# Side-chain changes in a minibinder for a TerB family protein

Our target was the TerB family tellurite resistance protein from a Cyclobacteriaceae bacterium.

Target sequence: MEQNTYFDALLYLLRVIVYADGVFDEDEVRAIKDICKQEDVSEEYYGDFVSRTKGFSEKKMYQNGIDMIQECTLDEQLRTFAWLYKIAEVDGKVHVKEVRFLLYSLRHTDIEFAQVEKKAGELPAILV

Starting binder sequence: MSLEERLRRSFEEAADEAARRGSEDLYVERAEEIVREFSRGASREERRVIARSLIKGAFYATKQFKRAAQ

Co-folded model of the target and the binder:
Amino acid sequence: MEQNTYFDALLYLLRVIVYADGVFDEDEVRAIKDICKQEDVSEEYYGDFVSRTKGFSEKKMYQNGIDMIQECTLDEQLRTFAWLYKIAEVDGKVHVKEVRFLLYSLRHTDIEFAQVEKKAGELPAILV
Amino acid sequence: MSLEERLRRSFEEAADEAARRGSEDLYVERAEEIVREFSRGASREERRVIARSLIKGAFYATKQFKRAAQ
């Protein structure tokens, strides 16, 4: 499976934020799958990602996500943060790891919240 | 004052203090405390406002840390 920098960055973010306690619930799995469909991340790609990261420590998942987002284009970074915003707003679950991820990943960018909010308004609604 | 305004003020105050002290860890600890406090007895809609405000707060905090480093 050929790796895609944006797909991996997005999936690291979603898994770190949603899978924080080692358990997915049905709503979270459904939200991730919907986002993958809208971003053209195939089910095969998602399954491969899960397999490749099986056994990764939480720290490794977190660090890899930060590293991958730095390699993304501005538009890919905005889309990633916009999806984060949309999923957090849907279920009201926000974790401390999300804050740390934002602080570290934004350290070297000029992204403002207004840009993320605008991008989120342009993305399709997450099916619940 | 609205819930959203109270949250914004709380996160901004925490960010300003953490930036003055140069401690991202302090901001994370304060943000967790703010979420915990406001989530007590919160409705589903109130929890959504909290989640949105936390994300907005992180962007504000990033700006404050960058300014403090200049």
């Amino acid at each position: 499976m050929e790796q895609n920098t944006y797909f991996d960055a997005l999936l690291y973010l979603l898994r770190v934020i949603v899978y924080a306690d080692g358990v997915f619930d049905e709503d979270e799995v459904r939200a991730i799958k919907d986002i993958c469909k809208q971003e053209d991340v195939s089910e095969e790609y998602y399954g491969d990602f899960v397999s490749r990261t099986k056994g990764f420590s939480e720290k490794k998942m977190y660090q890899n996500g930060i590293d991958m987002i730095q390699e993304c284009t501005l538009d890919e970074q905005l889309r990633t943060f916009a999806w984060l915003y949309k999923i957090a707003e849907v279920d009201g679950k926000v974790h401390v790891k999300e804050v740390r991820f934002l602080l570290y990943s934004l350290r070297h960018t000029d992204i403002e919240f207004a840009q993320v909010e605008k991008k989120a308004g342009e993305l399709p609604a997450i099916l619940v | 004052m609205s819930l959203e305004e109270r949250l914004r003020r709380s996160f901004e105050e925490a960010a300003d203090e953490a930036a003055r002290r140069g401690s991202e860890d302090l901001y994370v600890e304060r943000a967790e405390e703010i979420v915990r406090e406001f989530s007590r007895g919160a409705s589903r809609e109130e929890r959504r406002v909290i989640a949105r405000s936390l994300i907005k707060g992180a962007f504000y905090a990033t700006k404050q840390f960058k300014r403090a480093a200049q």

Every structure and outcome you will meet here was computed, and none was measured.

## 1. Glu24Val

We began in the binder's second helix with Glu24Val, which was predicted to keep the affinity of the baseline, our best design so far. Glutamate had rested against the target's Tyr104 and formed a salt bridge with Arg107. Valine kept only the tyrosine contact, while binder Lys66 gained a hydrogen bond to the Arg107 backbone. The bridge seemed dispensable, but with nothing gained overall, we kept glutamate.

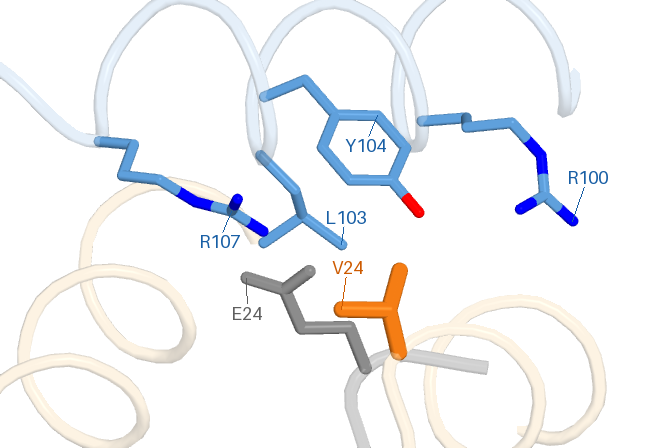
Glu24Val near target Tyr104 and Arg107, with the old side chain in gray, the new one in orange and target residues in blue. Dashes in these pictures mark polar contacts in a single prediction; the description keeps to bonds found in a majority of the models.

## 2. Leu54Phe

Leu54Phe, in the third helix, performed on par with the baseline in the model. Leucine had lain against the target's Val94 and Val99, and phenylalanine reached Glu98 as well. This greasy patch apparently accepted a ring without rewarding it, so leucine stayed.

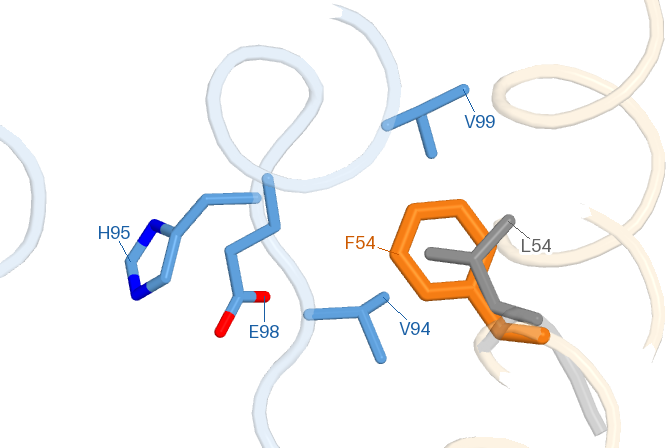
Leu54Phe beside target Val94, Glu98 and Val99.

## 3. Phe59Trp

Further along that helix, Phe59Trp showed poorer predicted binding and was dropped. Phenylalanine had nestled among the target's Leu106, Ile111, Glu112, Phe113 and Val116. Tryptophan added Phe81 and hydrogen-bonded to the Ile111 backbone, but look at its neighbors: binder Ile55 lost Phe113, and Lys66 lost its bond to Leu106. The larger ring may have shifted the helix, at a cost that new contacts from binder Tyr27 and Ala31 did not repay.

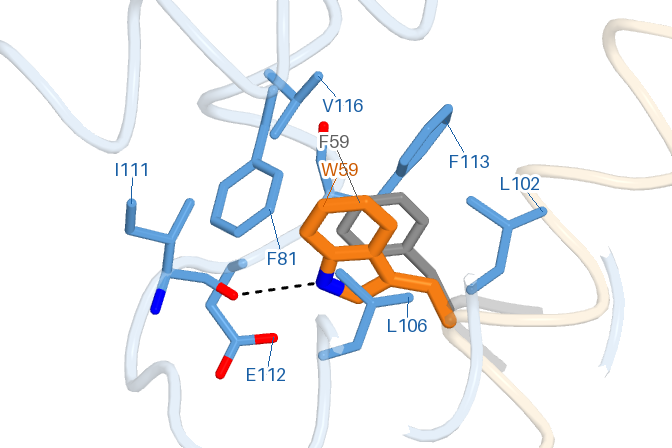
Phe59Trp among target Phe81, Leu106, Ile111, Phe113 and Val116.

## 4. Lys63Glu

For Lys63Glu, one turn on, the computed verdict was no difference. Lysine had paired with the target's Glu112, whereas glutamate found no lasting partner. If we could reverse the charge unpunished, that salt bridge was probably worth little. The baseline stood.

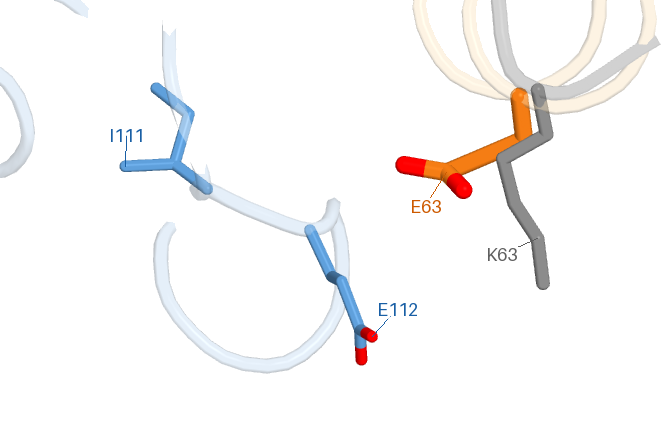
Lys63Glu near target Ile111 and Glu112.

## 5. Ala61Tyr

The Ala61Tyr variant was expected to bind as well as the baseline. Alanine in the third helix had only grazed the target's Leu103; tyrosine leaned on it, as binder Glu24 and Tyr27 now did. Meanwhile, binder Ile55 lost target Phe113 and Lys66 lost its bond to Leu106. Perhaps gains and losses canceled, and we kept alanine.

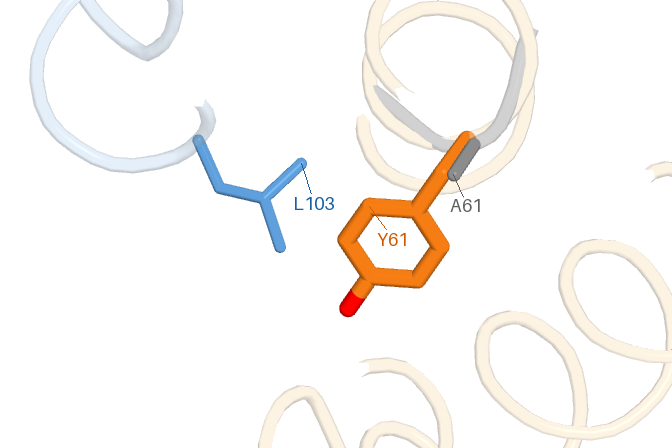
Ala61Tyr beside target Leu103.

## 6. Phe59Leu

With Phe59Leu, the binder was predicted to stick far worse than the baseline. The model could not place it reliably on the target, so we had no new contacts to inspect. Leucine is hydrophobic too, but its shorter, branched shape presumably could not fill the pocket between target Leu106, Phe113 and Val116. We discarded it.

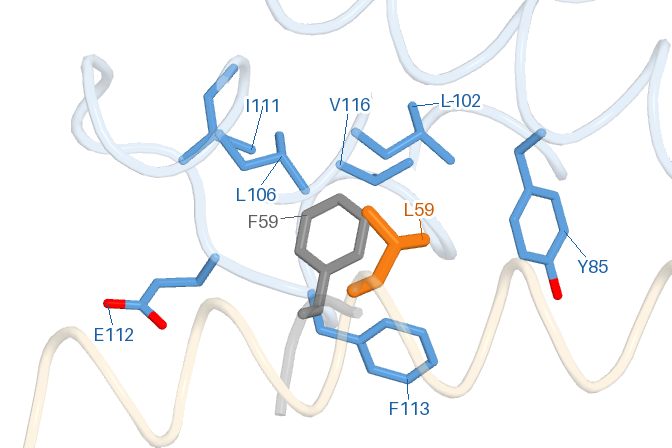
Phe59Leu with target Leu106, Ile111, Phe113 and Val116.

## 7. Ala51Ser

Ala51Ser, earlier in the third helix, was predicted to gain affinity and became the baseline. Alanine had sat against the target's Ala88, Gly92 and Val94, yet serine only brushed Ala88, Lys93 and Val94. So why the gain? Its own contacts did not tell us. Binder Ala31 now met target Val99 and binder Arg44 met Gly92, so a small polar group beside this loop may have let the whole binder settle differently.

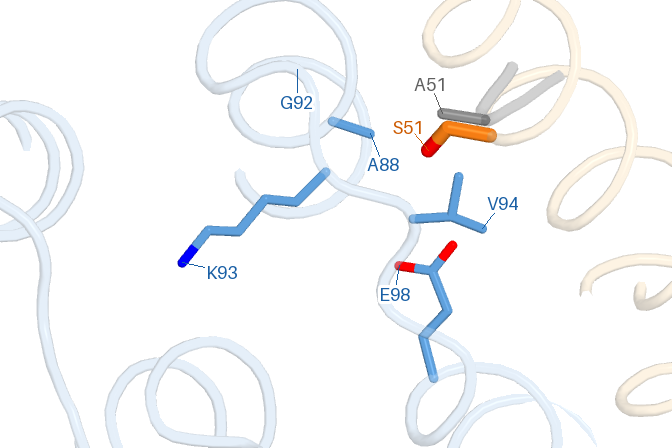
Ala51Ser near target Ala88, Gly92, Lys93 and Val94.

## 8. Lys56Arg

On that new background, Lys56Arg performed about the same in the calculation. Both long, positive side chains lay against the target's Phe113 from the third helix, and binder Lys63 added some contact with Glu112. Either seemed able to cover the ring, so lysine remained.

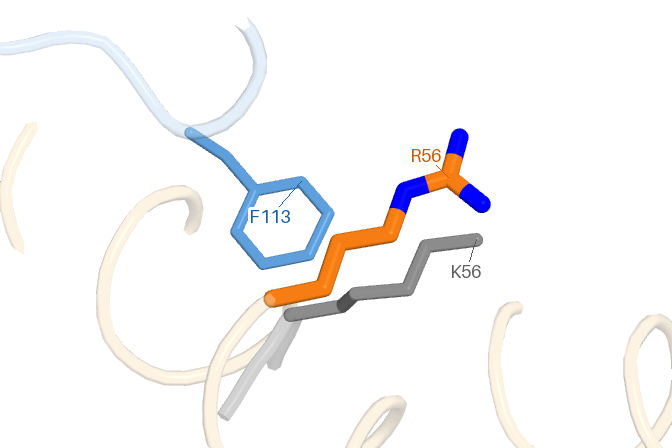
Lys56Arg against target Phe113.

## 9. Lys63Asn

Lys63Asn left predicted binding unchanged. In this baseline, lysine scarcely reached the target's Glu112, while asparagine hydrogen-bonded to it. Binder Asp25 also gained a bond to target Tyr104. Still, positive, negative and neutral residues had now each made no clear difference here, suggesting an undemanding position. We kept lysine.

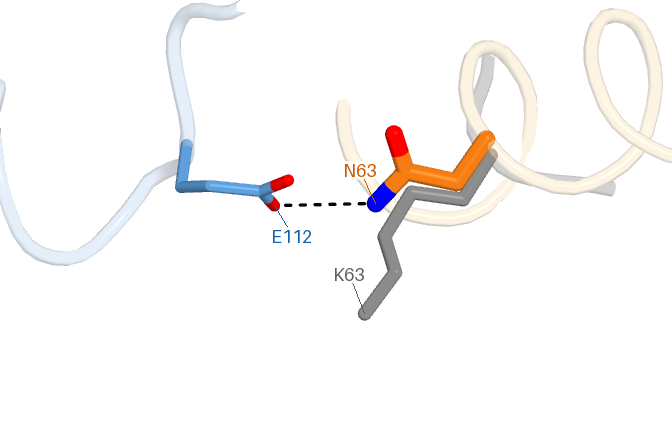
Lys63Asn beside target Glu112.

## 10. Phe59Tyr

For Phe59Tyr, the prediction was a tie. Tyrosine retained the baseline's contacts with target Leu102, Leu106, Glu112, Phe113 and Val116, though it lost Ile111, and binder Ile55 slipped off Phe113. Recall tryptophan and leucine: the pocket seemed to prefer a single six-membered ring. The hydroxyl bought nothing, so phenylalanine stayed.

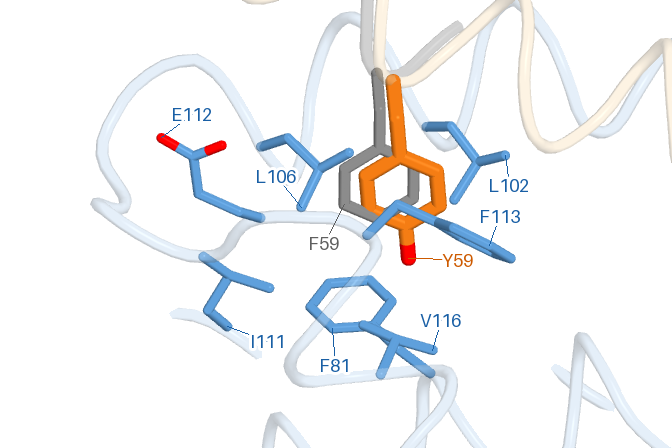
Phe59Tyr among target Leu102, Leu106, Ile111, Phe113 and Val116.

## 11. Lys66Glu

The Lys66Glu variant was modeled as binding worse than the baseline, and we set it aside. Near the end of the third helix, lysine had hydrogen-bonded to the backbone of target Leu106 and Thr109 and lain along Arg107. Glutamate kept only a faint touch on Arg107. Backbone carbonyls need a hydrogen-bond donor, which a carboxylate cannot supply, and that probably explained the loss.

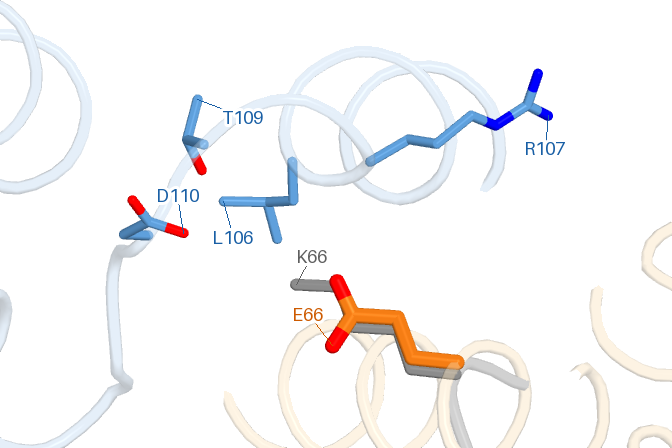
Lys66Glu near target Leu106, Arg107 and Thr109.

## 12. Phe59Pro

The binder bearing Phe59Pro was expected to hold the target far worse, and it was rejected. No trustworthy bound arrangement emerged. Proline removed the ring that had filled the pocket by target Leu106 and Phe113, and, lacking a backbone amide hydrogen, it may also have distorted the helix.

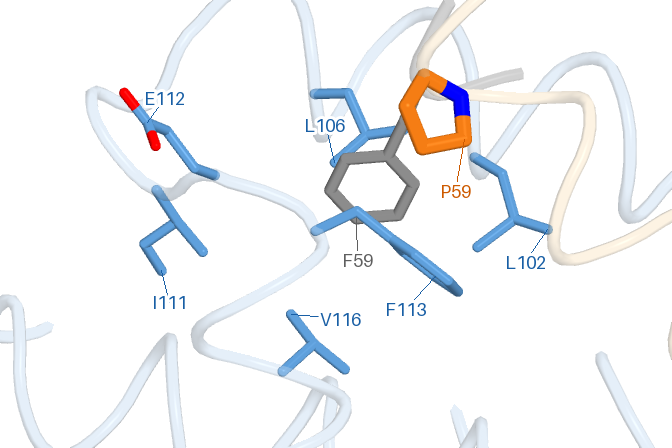
Phe59Pro with target Leu102, Leu106, Phe113 and Val116.

## 13. Ala61Met

Ala61Met was predicted to lose affinity, so alanine stayed. Methionine pressed on the target's Leu103, which alanine had hardly reached, but binder Arg44, Leu54 and Ile55 lost target Gly92, Val96 and Glu98, respectively. We could not simply blame size, since tyrosine had been tolerated on the earlier baseline. With either residue, reaching Leu103 came with losses elsewhere.

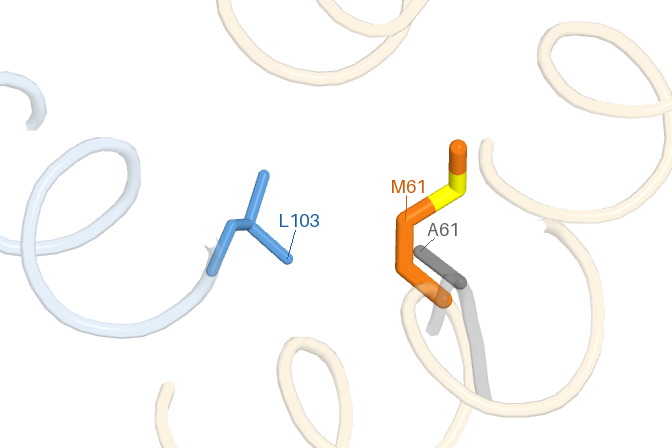
Ala61Met beside target Leu103.

## 14. Ser2Thr

Ser2Thr performed level with the baseline in the model. Neither residue, in the binder's opening loop, made steady contact with the target. Binder Ile55 gained target Leu102 and binder Glu32 lost Val96, a hint that contacts can flicker without consequence. Serine remained.

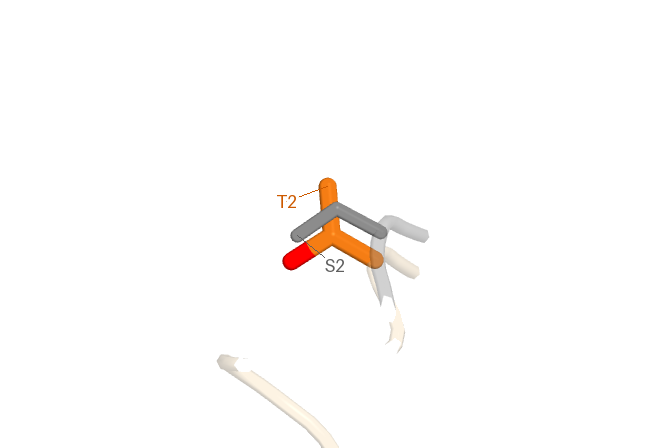
Ser2Thr, with no target residue near enough to show.

## 15. Arg52Val

Arg52Val showed better predicted binding and became the baseline. Arginine in the third helix had rested on the target's Tyr85 and formed a salt bridge with Glu89. Valine gave up the bridge and kept the tyrosine, while binder Ile55 gained target Leu84 and Leu102. Plausibly, a compact hydrophobic side chain let the helix seat more snugly, which mattered more than the charge pair.

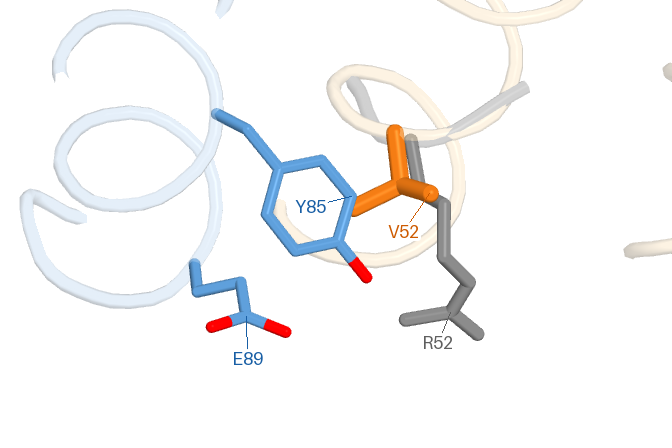
Arg52Val near target Tyr85 and Glu89.

## 16. Ala31Ser

For Ala31Ser, in the second helix, the calculation found no real difference. Alanine had touched the target's Val99; serine drew back from it, and binder Leu54 lost target Glu98. A hydroxyl had little to offer a valine, and the contact seemed minor. We kept alanine.

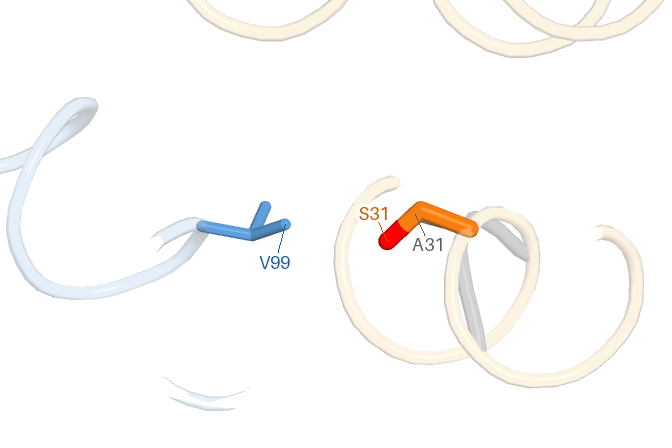
Ala31Ser beside target Val99.

## 17. Arg44Met

The Arg44Met variant was predicted to bind just as well. Early in the third helix, arginine had made a salt bridge with the target's Asp27, bonded to the Val90 backbone and touched Gly92. Methionine merely skimmed Gly92. But notice that binder Arg48 took over the bond to Val90, perhaps compensating. The baseline held.

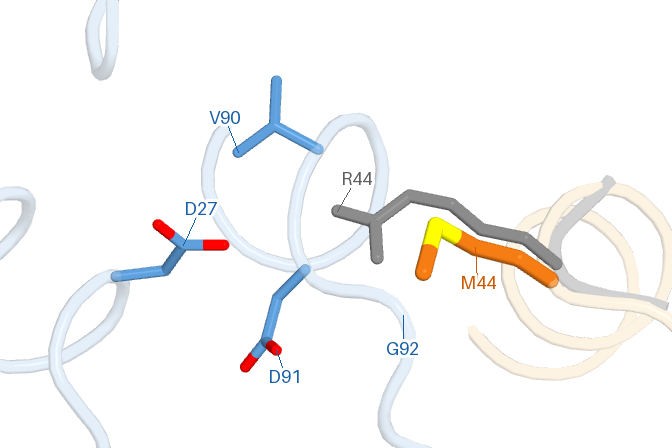
Arg44Met near target Asp27, Val90 and Gly92.

## 18. Phe59Met

With Phe59Met, the binder was expected to stick less well, and we dropped the change. Methionine kept target Leu106, Phe113 and Val116 but lost Ile111 and Glu112. Its flexible chain may have reached into the pocket better than leucine, while still lacking the ring's broad, flat surface.

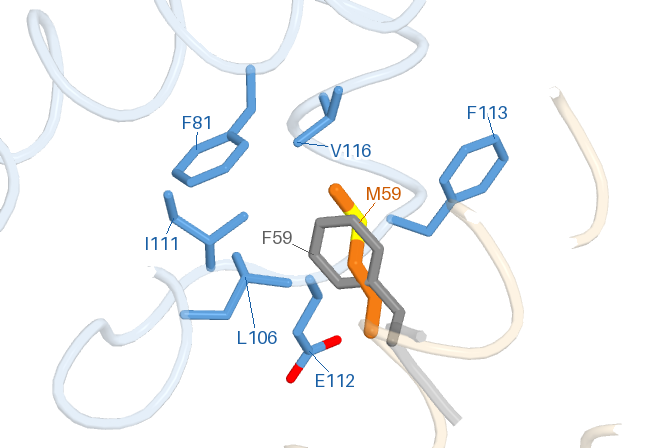
Phe59Met among target Leu106, Ile111, Glu112, Phe113 and Val116.

## The design we ended with

The best design carried Ala51Ser and Arg52Val. It was predicted to bind far better than the starting one, with a confidently modeled interface.

Final binder sequence: MSLEERLRRSFEEAADEAARRGSEDLYVERAEEIVREFSRGASREERRVISVSLIKGAFYATKQFKRAAQ

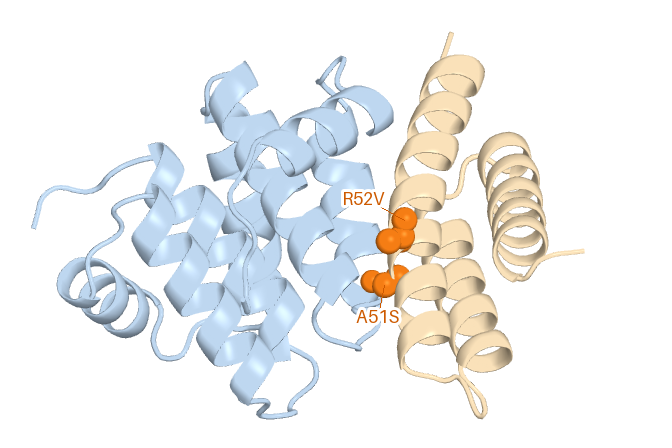
The final complex, with the target in pale blue, the binder in pale orange and the changed side chains as orange spheres.

So what did this target want? Above all, the predictions favored phenylalanine or tyrosine at binder position 59, in the pocket lined by target Leu106, Phe113 and Val116. They also favored lysine over glutamate at 66, facing the target backbone, a small serine at 51, and a compact hydrophobic valine at 52 against target Tyr85.

Binder Leu54, Ile55, Ala58 and Thr62 covered the intervening hydrophobic surface, although of these only position 54 was varied, and it also accepted phenylalanine. The salt bridges from binder positions 24, 44, 52 and 63 could each be given up without predicted harm.

The changes to avoid, by these predictions, were tryptophan or methionine at 59, glutamate at 66, methionine at 61 and, most of all, leucine or proline at 59.